Mutating a minibinder against a TNase-like domain-containing protein

An asparagine at the end of a target helix stood out in this site, because the starting binder reached it from both a helix and a loop. The target was a TNase-like domain-containing protein from a Rhodospirillaceae bacterium, and the binder was a 69-residue minibinder. All structures here were predicted by computer, and all outcomes were calculated from their interfaces rather than measured.

Target sequence: MLIKSLKRLTGLTFIVIQALTLNFISPSGTLASPPKQLKAIFNVLDGGTLLLNGQSFKISDISVPGAKQKCKKGSLPWLCGAAAKKFLQQLVAEKTLKCALYGANNVKCFLNGRDLAVSLITAGWAIPITKKKEYKKAEHKARVNKVGLWAHIKD

Starting binder sequence: SSLYNDDEDDDLPPNSEPYRRRTLRNLYADAFSGMSPEKARKFAADNAEGISPLAREVMLEELERALAQ

A model of the two together, with the target as the first chain:
Amino acid sequence: MLIKSLKRLTGLTFIVIQALTLNFISPSGTLASPPKQLKAIFNVLDGGTLLLNGQSFKISDISVPGAKQKCKKGSLPWLCGAAAKKFLQQLVAEKTLKCALYGANNVKCFLNGRDLAVSLITAGWAIPITKKKEYKKAEHKARVNKVGLWAHIKD
Amino acid sequence: SSLYNDDEDDDLPPNSEPYRRRTLRNLYADAFSGMSPEKARKFAADNAEGISPLAREVMLEELERALAQ
């Protein structure tokens, strides 16, 4: 039995196998990374800010009333910030959101395949800060339907 | 959604009552989706103050549909 010859053949076989596996090592990190994906049930801090594990995430492309903000109905104040917060809180409670993270803490989230920002704008609780056609159309629908922030505004 | 769901379709005049009602129906049906009956009733009660009479009517109609599921 040629143990020395078997060791050489075993060594060559292992080298060939290792070389073949190494041939499929692709350079990684030369491509732009996709946005981080978050799939979770969130809590809320205000009508446009989500909370997960102590970290806050701002819903991109919208402006919302602050959590303690008051609006006016004629001369009478009303708690529009608290109302917007409650709407978002109830909308997302116990429901899984799929979110893409952009920058430090900005997210674009989907609920049941629908853009959460579009849902908030259509409900009248957010104002779009972009010129996207879908967002402008959602705002127009909210204004015409007199919902959310638009409920007390004369045409 | 059905094969004949016409969300975002321009077949209705903008600002018409049928267009407004379809928009509101889709909004509240989506919101009630996945809610327990208890949570759906609480959502409707809590959100009635921040909407127009038409929106309130449509929201209550969609609540009834959700509860009948």

That asparagine was target N145, met by binder R20, L24 and S52. The binder's first helix also lay against target K141, T122, A123 and R114, and its second helix against target K86, F87 and Q90. An acidic loop near the binder's N-terminus paired with target K137 and K141. Each trial was compared with the baseline, the best design up to that point.

Trial 1 combined E8->D in the acidic loop with K39->R in helix 2, and predicted binding was stronger. The shorter D8 kept the salt bridge to target K141 and also rested against target K137. R39 kept the salt bridge to target E94, lay against that residue and added a hydrogen bond to the backbone of target A93. Arginine's broad charged group may suit bonding to neighbouring partners at once, but neither mutation was tested alone. Both entered the baseline.

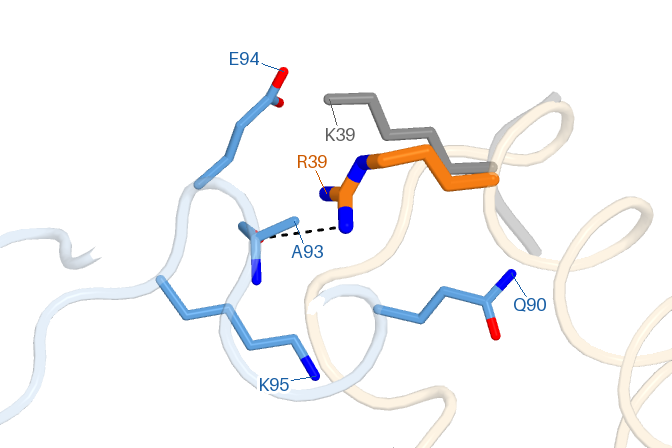
K39->R is shown near target Q90, A93, E94 and K95, with the old side chain gray, the new one orange and target residues blue. Each close-up shows one of several predicted models, with close polar atoms joined by dashes; the text counts only contacts that most of the models share.

Trial 2 paired R20->E in helix 1 with A55->L in helix 3, for a large predicted loss. R20 had lain against target V144 and N145, whereas E20 formed a salt bridge with target K141 and a hydrogen bond to N145. L55 pressed against target N145 and V147, which alanine had only grazed. The binder shifted, and its T23 and L24 lost contacts, so the new interactions may have come at the expense of the overall fit. The baseline was kept.

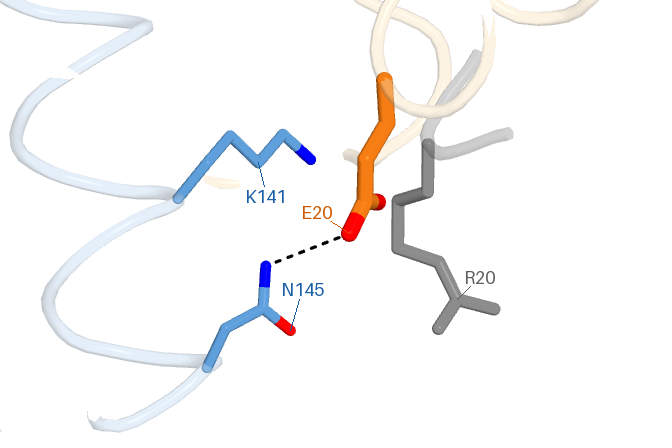
R20->E is shown with target K141 and N145, with the old binder laid onto the new pose.

Trial 3 made N15->F in the loop before helix 1 and N47->I in helix 2, which together were predicted to be very harmful. These asparagines had hydrogen bonded to target H140 and Q90, respectively, as neither new side chain could. The variant had no reliable placement on the target, so the cause remained uncertain. Neither mutation was kept.

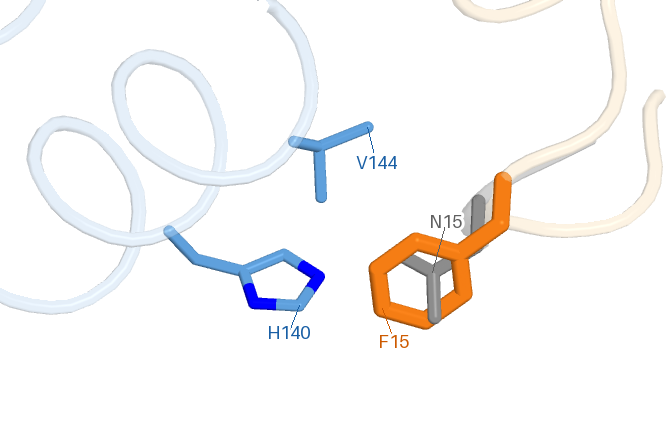
N15->F is shown beside target H140 and V144.

Trial 4 made D30->L in helix 1, and predicted affinity increased. D30 had formed a salt bridge with target R114. Leucine gave up the charge pairing but still touched R114, reached target L111 and N112, and made a hydrogen bond from its backbone to target K95. Covering L111 and the nonpolar part of R114 was probably worth more than a salt bridge competing with water. L30 joined the baseline.

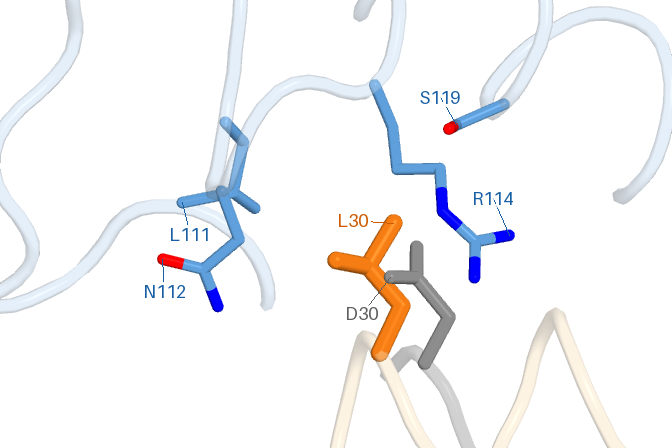
D30->L is shown among target L111, N112, R114 and S119.

Trial 5 combined L24->Y in helix 1 with G50->V in the loop after helix 2, and predicted binding was much weaker. L24 had rested on target N145, and the G50 backbone had hydrogen bonded to that of target G148. No dependable complex emerged for the variant. Tyrosine may have crowded N145, or the branched valine may have strained the loop, but the effects could not be separated. Both were dropped.

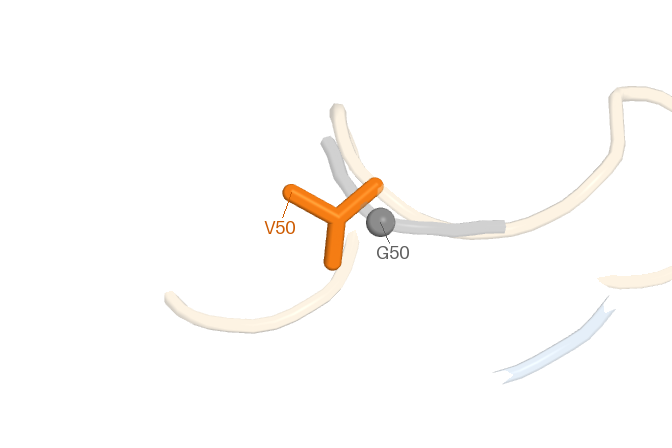
G50->V is shown with the variant laid onto the earlier design's pose and no target residue close enough to draw.

Trial 6 tested R20->I alone, which was predicted to weaken binding greatly. R20 had lain along target V144 and N145, hydrogen bonding to N145 and the V144 backbone. Isoleucine kept only the packing against N145, and binder S52 lost its backbone bond to target K146. This end of the target helix seemed to favor arginine's reach and hydrogen bond donors. R20 stayed.

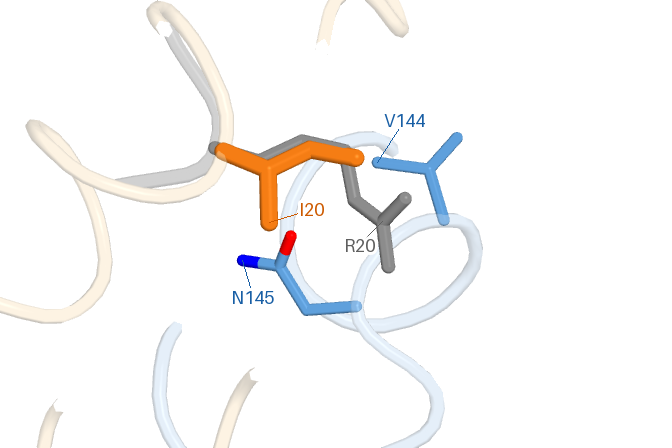
R20->I is shown beside target V144 and N145.

Trial 7 made L27->I in helix 1, and predicted affinity fell sharply. Leucine had touched target A123, while isoleucine touched both T122 and A123. Elsewhere, binder I51 lost contact with target V147. The contacts did not readily explain so large a change, though isoleucine branches next to the backbone and may have sat less comfortably in the helix. The mutation was discarded.

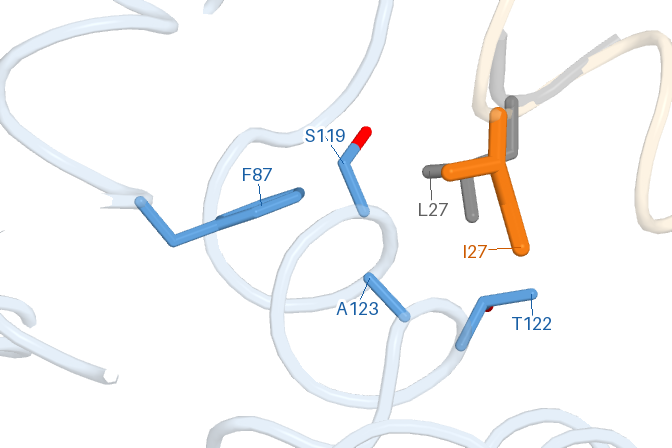
L27->I is shown with target F87, S119, T122 and A123.

Trial 8 paired L24->A with R65->K in helix 3 and was predicted to be harmless, leaving things about level. Alanine only brushed target N145, where leucine had packed, and neither residue at position 65 made a lasting target contact. Binder D9 and Y19 picked up interactions with target K141 and H140, while binder D8 and S52 lost bonds to target K137 and K146. These changes may have offset each other. The baseline was unchanged.

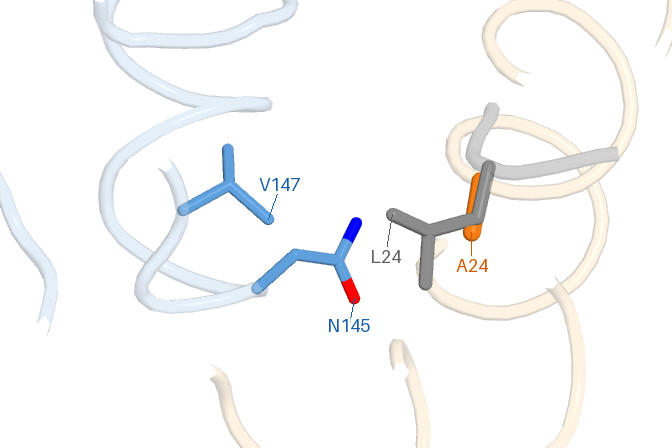
L24->A is shown near target N145 and V147.

Trial 9, L30->A, brought a large predicted loss. Alanine still touched target R114 but no longer reached target L111 or N112, and binder R20 lost its hydrogen bonds farther along the interface. Since alanine suits a helix well, the missing nonpolar bulk was the likelier cause. L30 was retained.

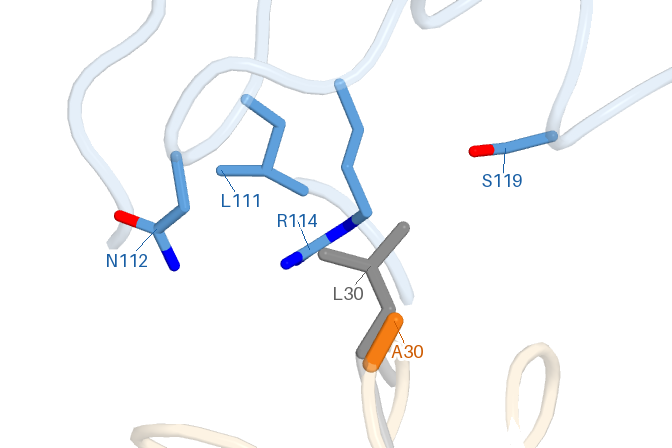
L30->A is shown with target L111, N112, R114 and S119.

Trial 10 introduced L27->Y, and predicted binding was far weaker. Leucine had sat against target A123, but the tyrosine variant could not be placed with confidence. A rigid ring with a polar tip may not have fitted so close to the target helix. The baseline stood.

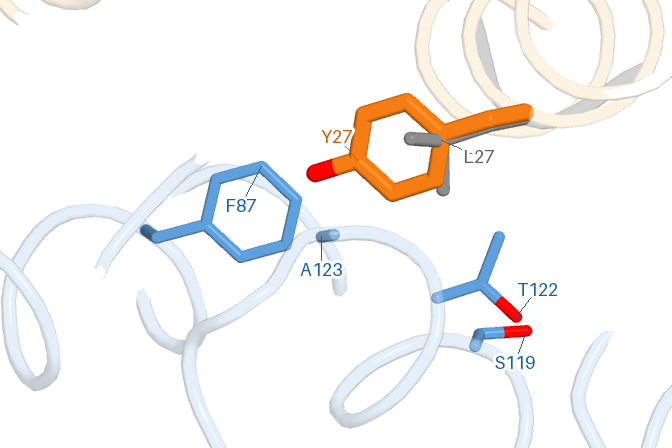
L27->Y is shown with target F87, S119, T122 and A123, with the variant laid onto the earlier design's pose.

Trial 11 made L30->G and was predicted to be very harmful. No trustworthy bound arrangement was found. Glycine removed the side chain that had covered target L111, N112 and R114, and its flexibility may also have loosened helix 1. It was not carried forward.

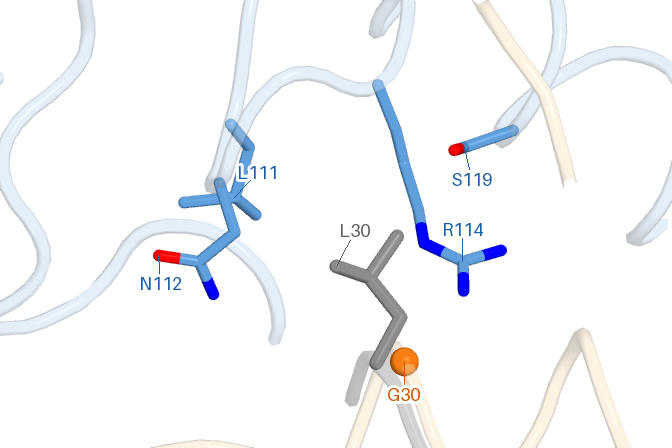
L30->G is shown near target L111, N112, R114 and S119.

Trial 12 combined R20->A and L30->F, and predicted affinity decreased steeply. The binder's position became too uncertain to read new contacts. Alanine could not supply arginine's side-chain bonds to target V144 and N145, and phenylalanine may have fitted poorly where leucine had met target L111, N112 and R114. Replacing R20 alone had already been costly in trial 6, so this said little about F30 itself. Both mutations were set aside.

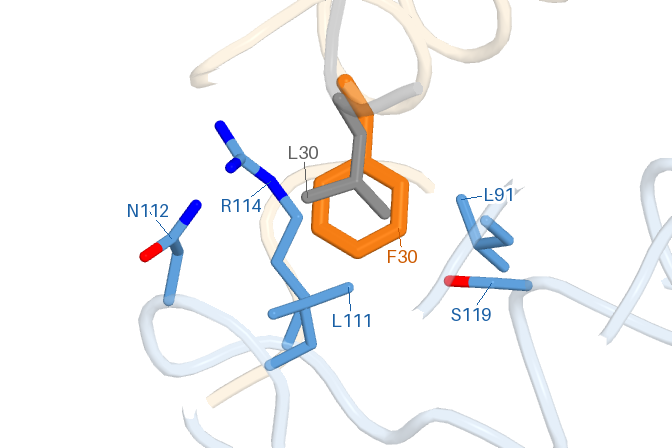
L30->F is shown among target L91, L111, N112, R114 and S119.

Trial 13 made D46->Y in helix 2, which was predicted to weaken binding. Tyrosine kept aspartate's contact with target K86 but lost its hydrogen bond to target Q90, and the salt bridges of the binder's acidic loop rearranged. A small acidic group probably suited this lysine and glutamine surface better than a neutral ring. D46 remained.

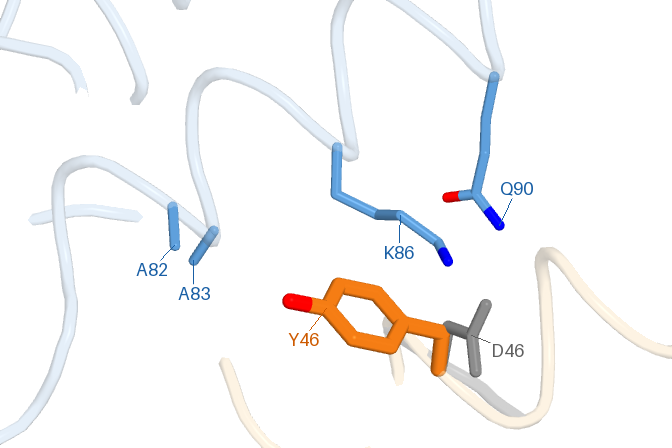
D46->Y is shown beside target A82, A83, K86 and Q90.

Trial 14 tested L24->S, with a large predicted loss. Serine scarcely reached target N145, binder R20 lost its hydrogen bonds to target V144 and N145, and binder D8 lost its salt bridge to target K137. Alanine had been tolerated here alongside R65->K, so small size alone seemed an unlikely explanation. Serine's polarity or weaker helix preference may have unsettled R20, one turn away. The baseline kept L24.

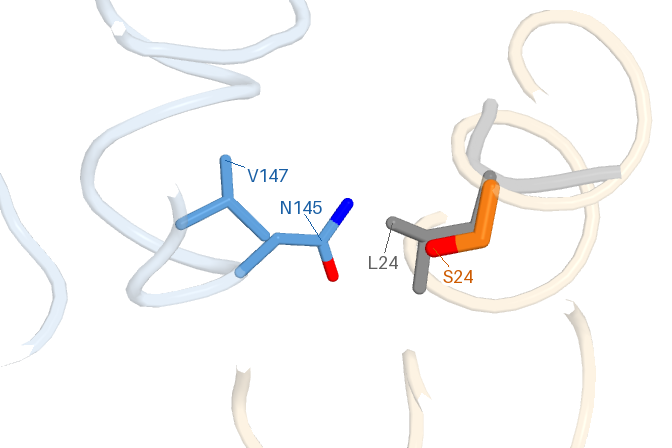
L24->S is shown with target N145 and V147.

Trial 15 introduced L27->M, and predicted binding was weaker. Methionine touched target T122 as well as leucine's partner A123. Binder G50 gained a backbone bond to target H152, while binder D8 lost its salt bridge to target K137. The contacts gave no clear explanation, but a flexible chain may have imitated leucine's shape better than isoleucine or tyrosine had, which would fit the smaller penalty. L27 stayed.

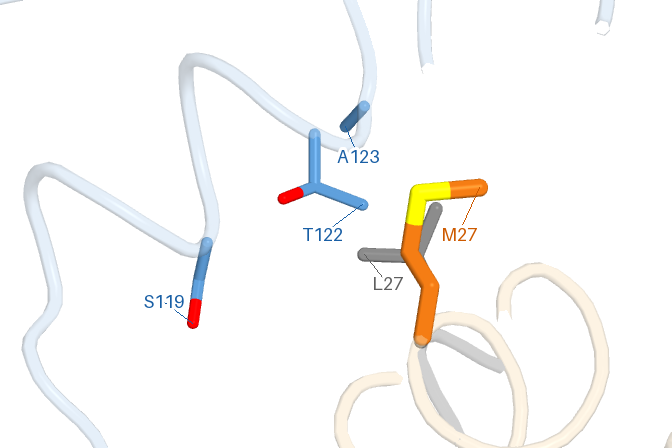
L27->M is shown beside target S119, T122 and A123.

Trial 16 made F43->N in helix 2, and predicted affinity dropped greatly. The phenylalanine ring had rested against target F87 and Q90, and without it the binder found no convincing position. A small polar amide probably could not replace that broad nonpolar surface. The mutation was dropped.

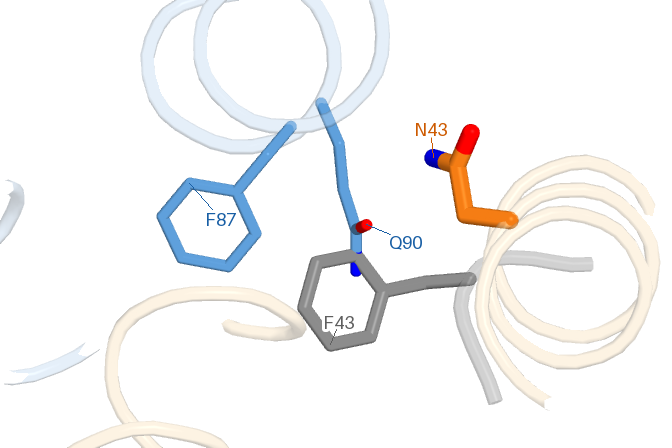
F43->N is shown with target F87 and Q90.

Trial 17 tested G50->F in the loop after helix 2, for a predicted gain. Phenylalanine preserved glycine's backbone hydrogen bond to target G148 and settled its ring against target W78, A83 and W125. Nearby, binder N47 exchanged its hydrogen bond to target Q90 for contact with target F87. The benefit likely came from covering a tryptophan-rich patch that glycine could not reach, and it suggested that this loop did not need glycine. F50 entered the baseline.

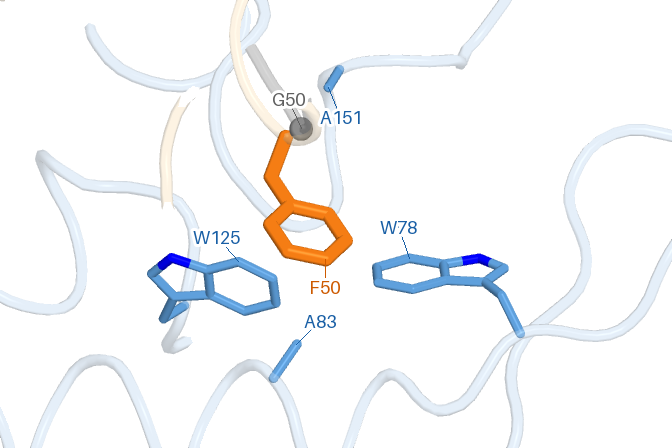
G50->F is shown among target W78, A83, W125 and A151.

Trial 18 made N5->R in the N-terminal loop, and predicted binding was essentially unchanged. Neither side chain held a steady contact with the target, so the added charge apparently had no partner there. The mutation was not adopted.

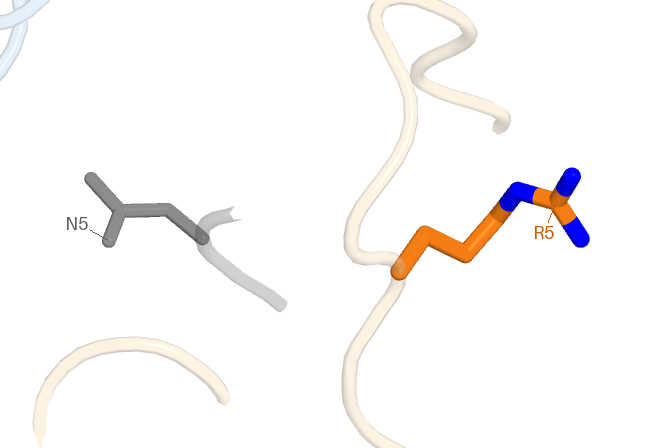
N5->R is shown with the old binder laid onto the new pose and no target residue close enough to draw.

The best design overall came from trial 17 and carried E8->D, D30->L, K39->R and G50->F. Its interface was modelled with confidence, and its predicted binding was far stronger than that of the starting design.

Final binder sequence: SSLYNDDDDDDLPPNSEPYRRRTLRNLYALAFSGMSPERARKFAADNAEFISPLAREVMLEELERALAQ

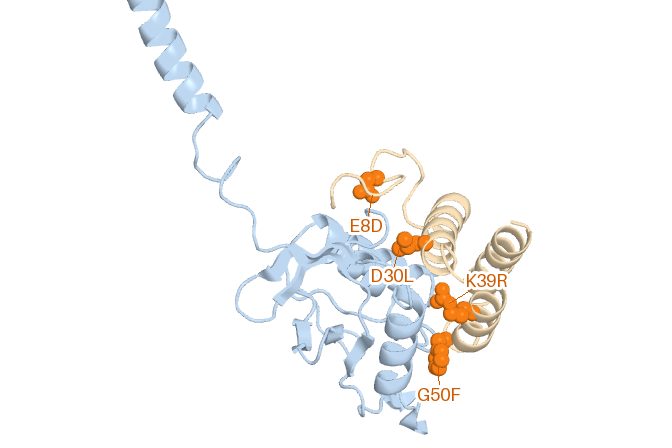
The whole final complex is shown with the target pale blue, the binder pale orange and the side chains that differ from the start as orange spheres.

Against this target, the predictions favored well-fitted nonpolar side chains: leucine at binder position 30 over target L111, N112 and R114, phenylalanine at 43 against target F87 and Q90, and phenylalanine at 50 on target W78, A83 and W125. Shape appeared to matter at position 27, where leucine suited target T122 and A123 better than isoleucine, methionine or tyrosine. Position 24, beside target N145, accepted leucine or, in a paired trial, alanine.

Among polar contacts, the predictions favored arginine at binder position 20 bonding to target V144 and N145, and aspartate at 46 beside target K86 and Q90. Binder D8 and R39 were favored as a pair, and the loop carrying F50 and S52 kept backbone bonds to target G148 and K146. The predictions argued against replacing R20, shrinking L30, putting small polar residues at 24 or 43, or placing tyrosine at 27 or 46, and they showed no evident benefit from the mutations at 5 and 65, which made no lasting contact with the target.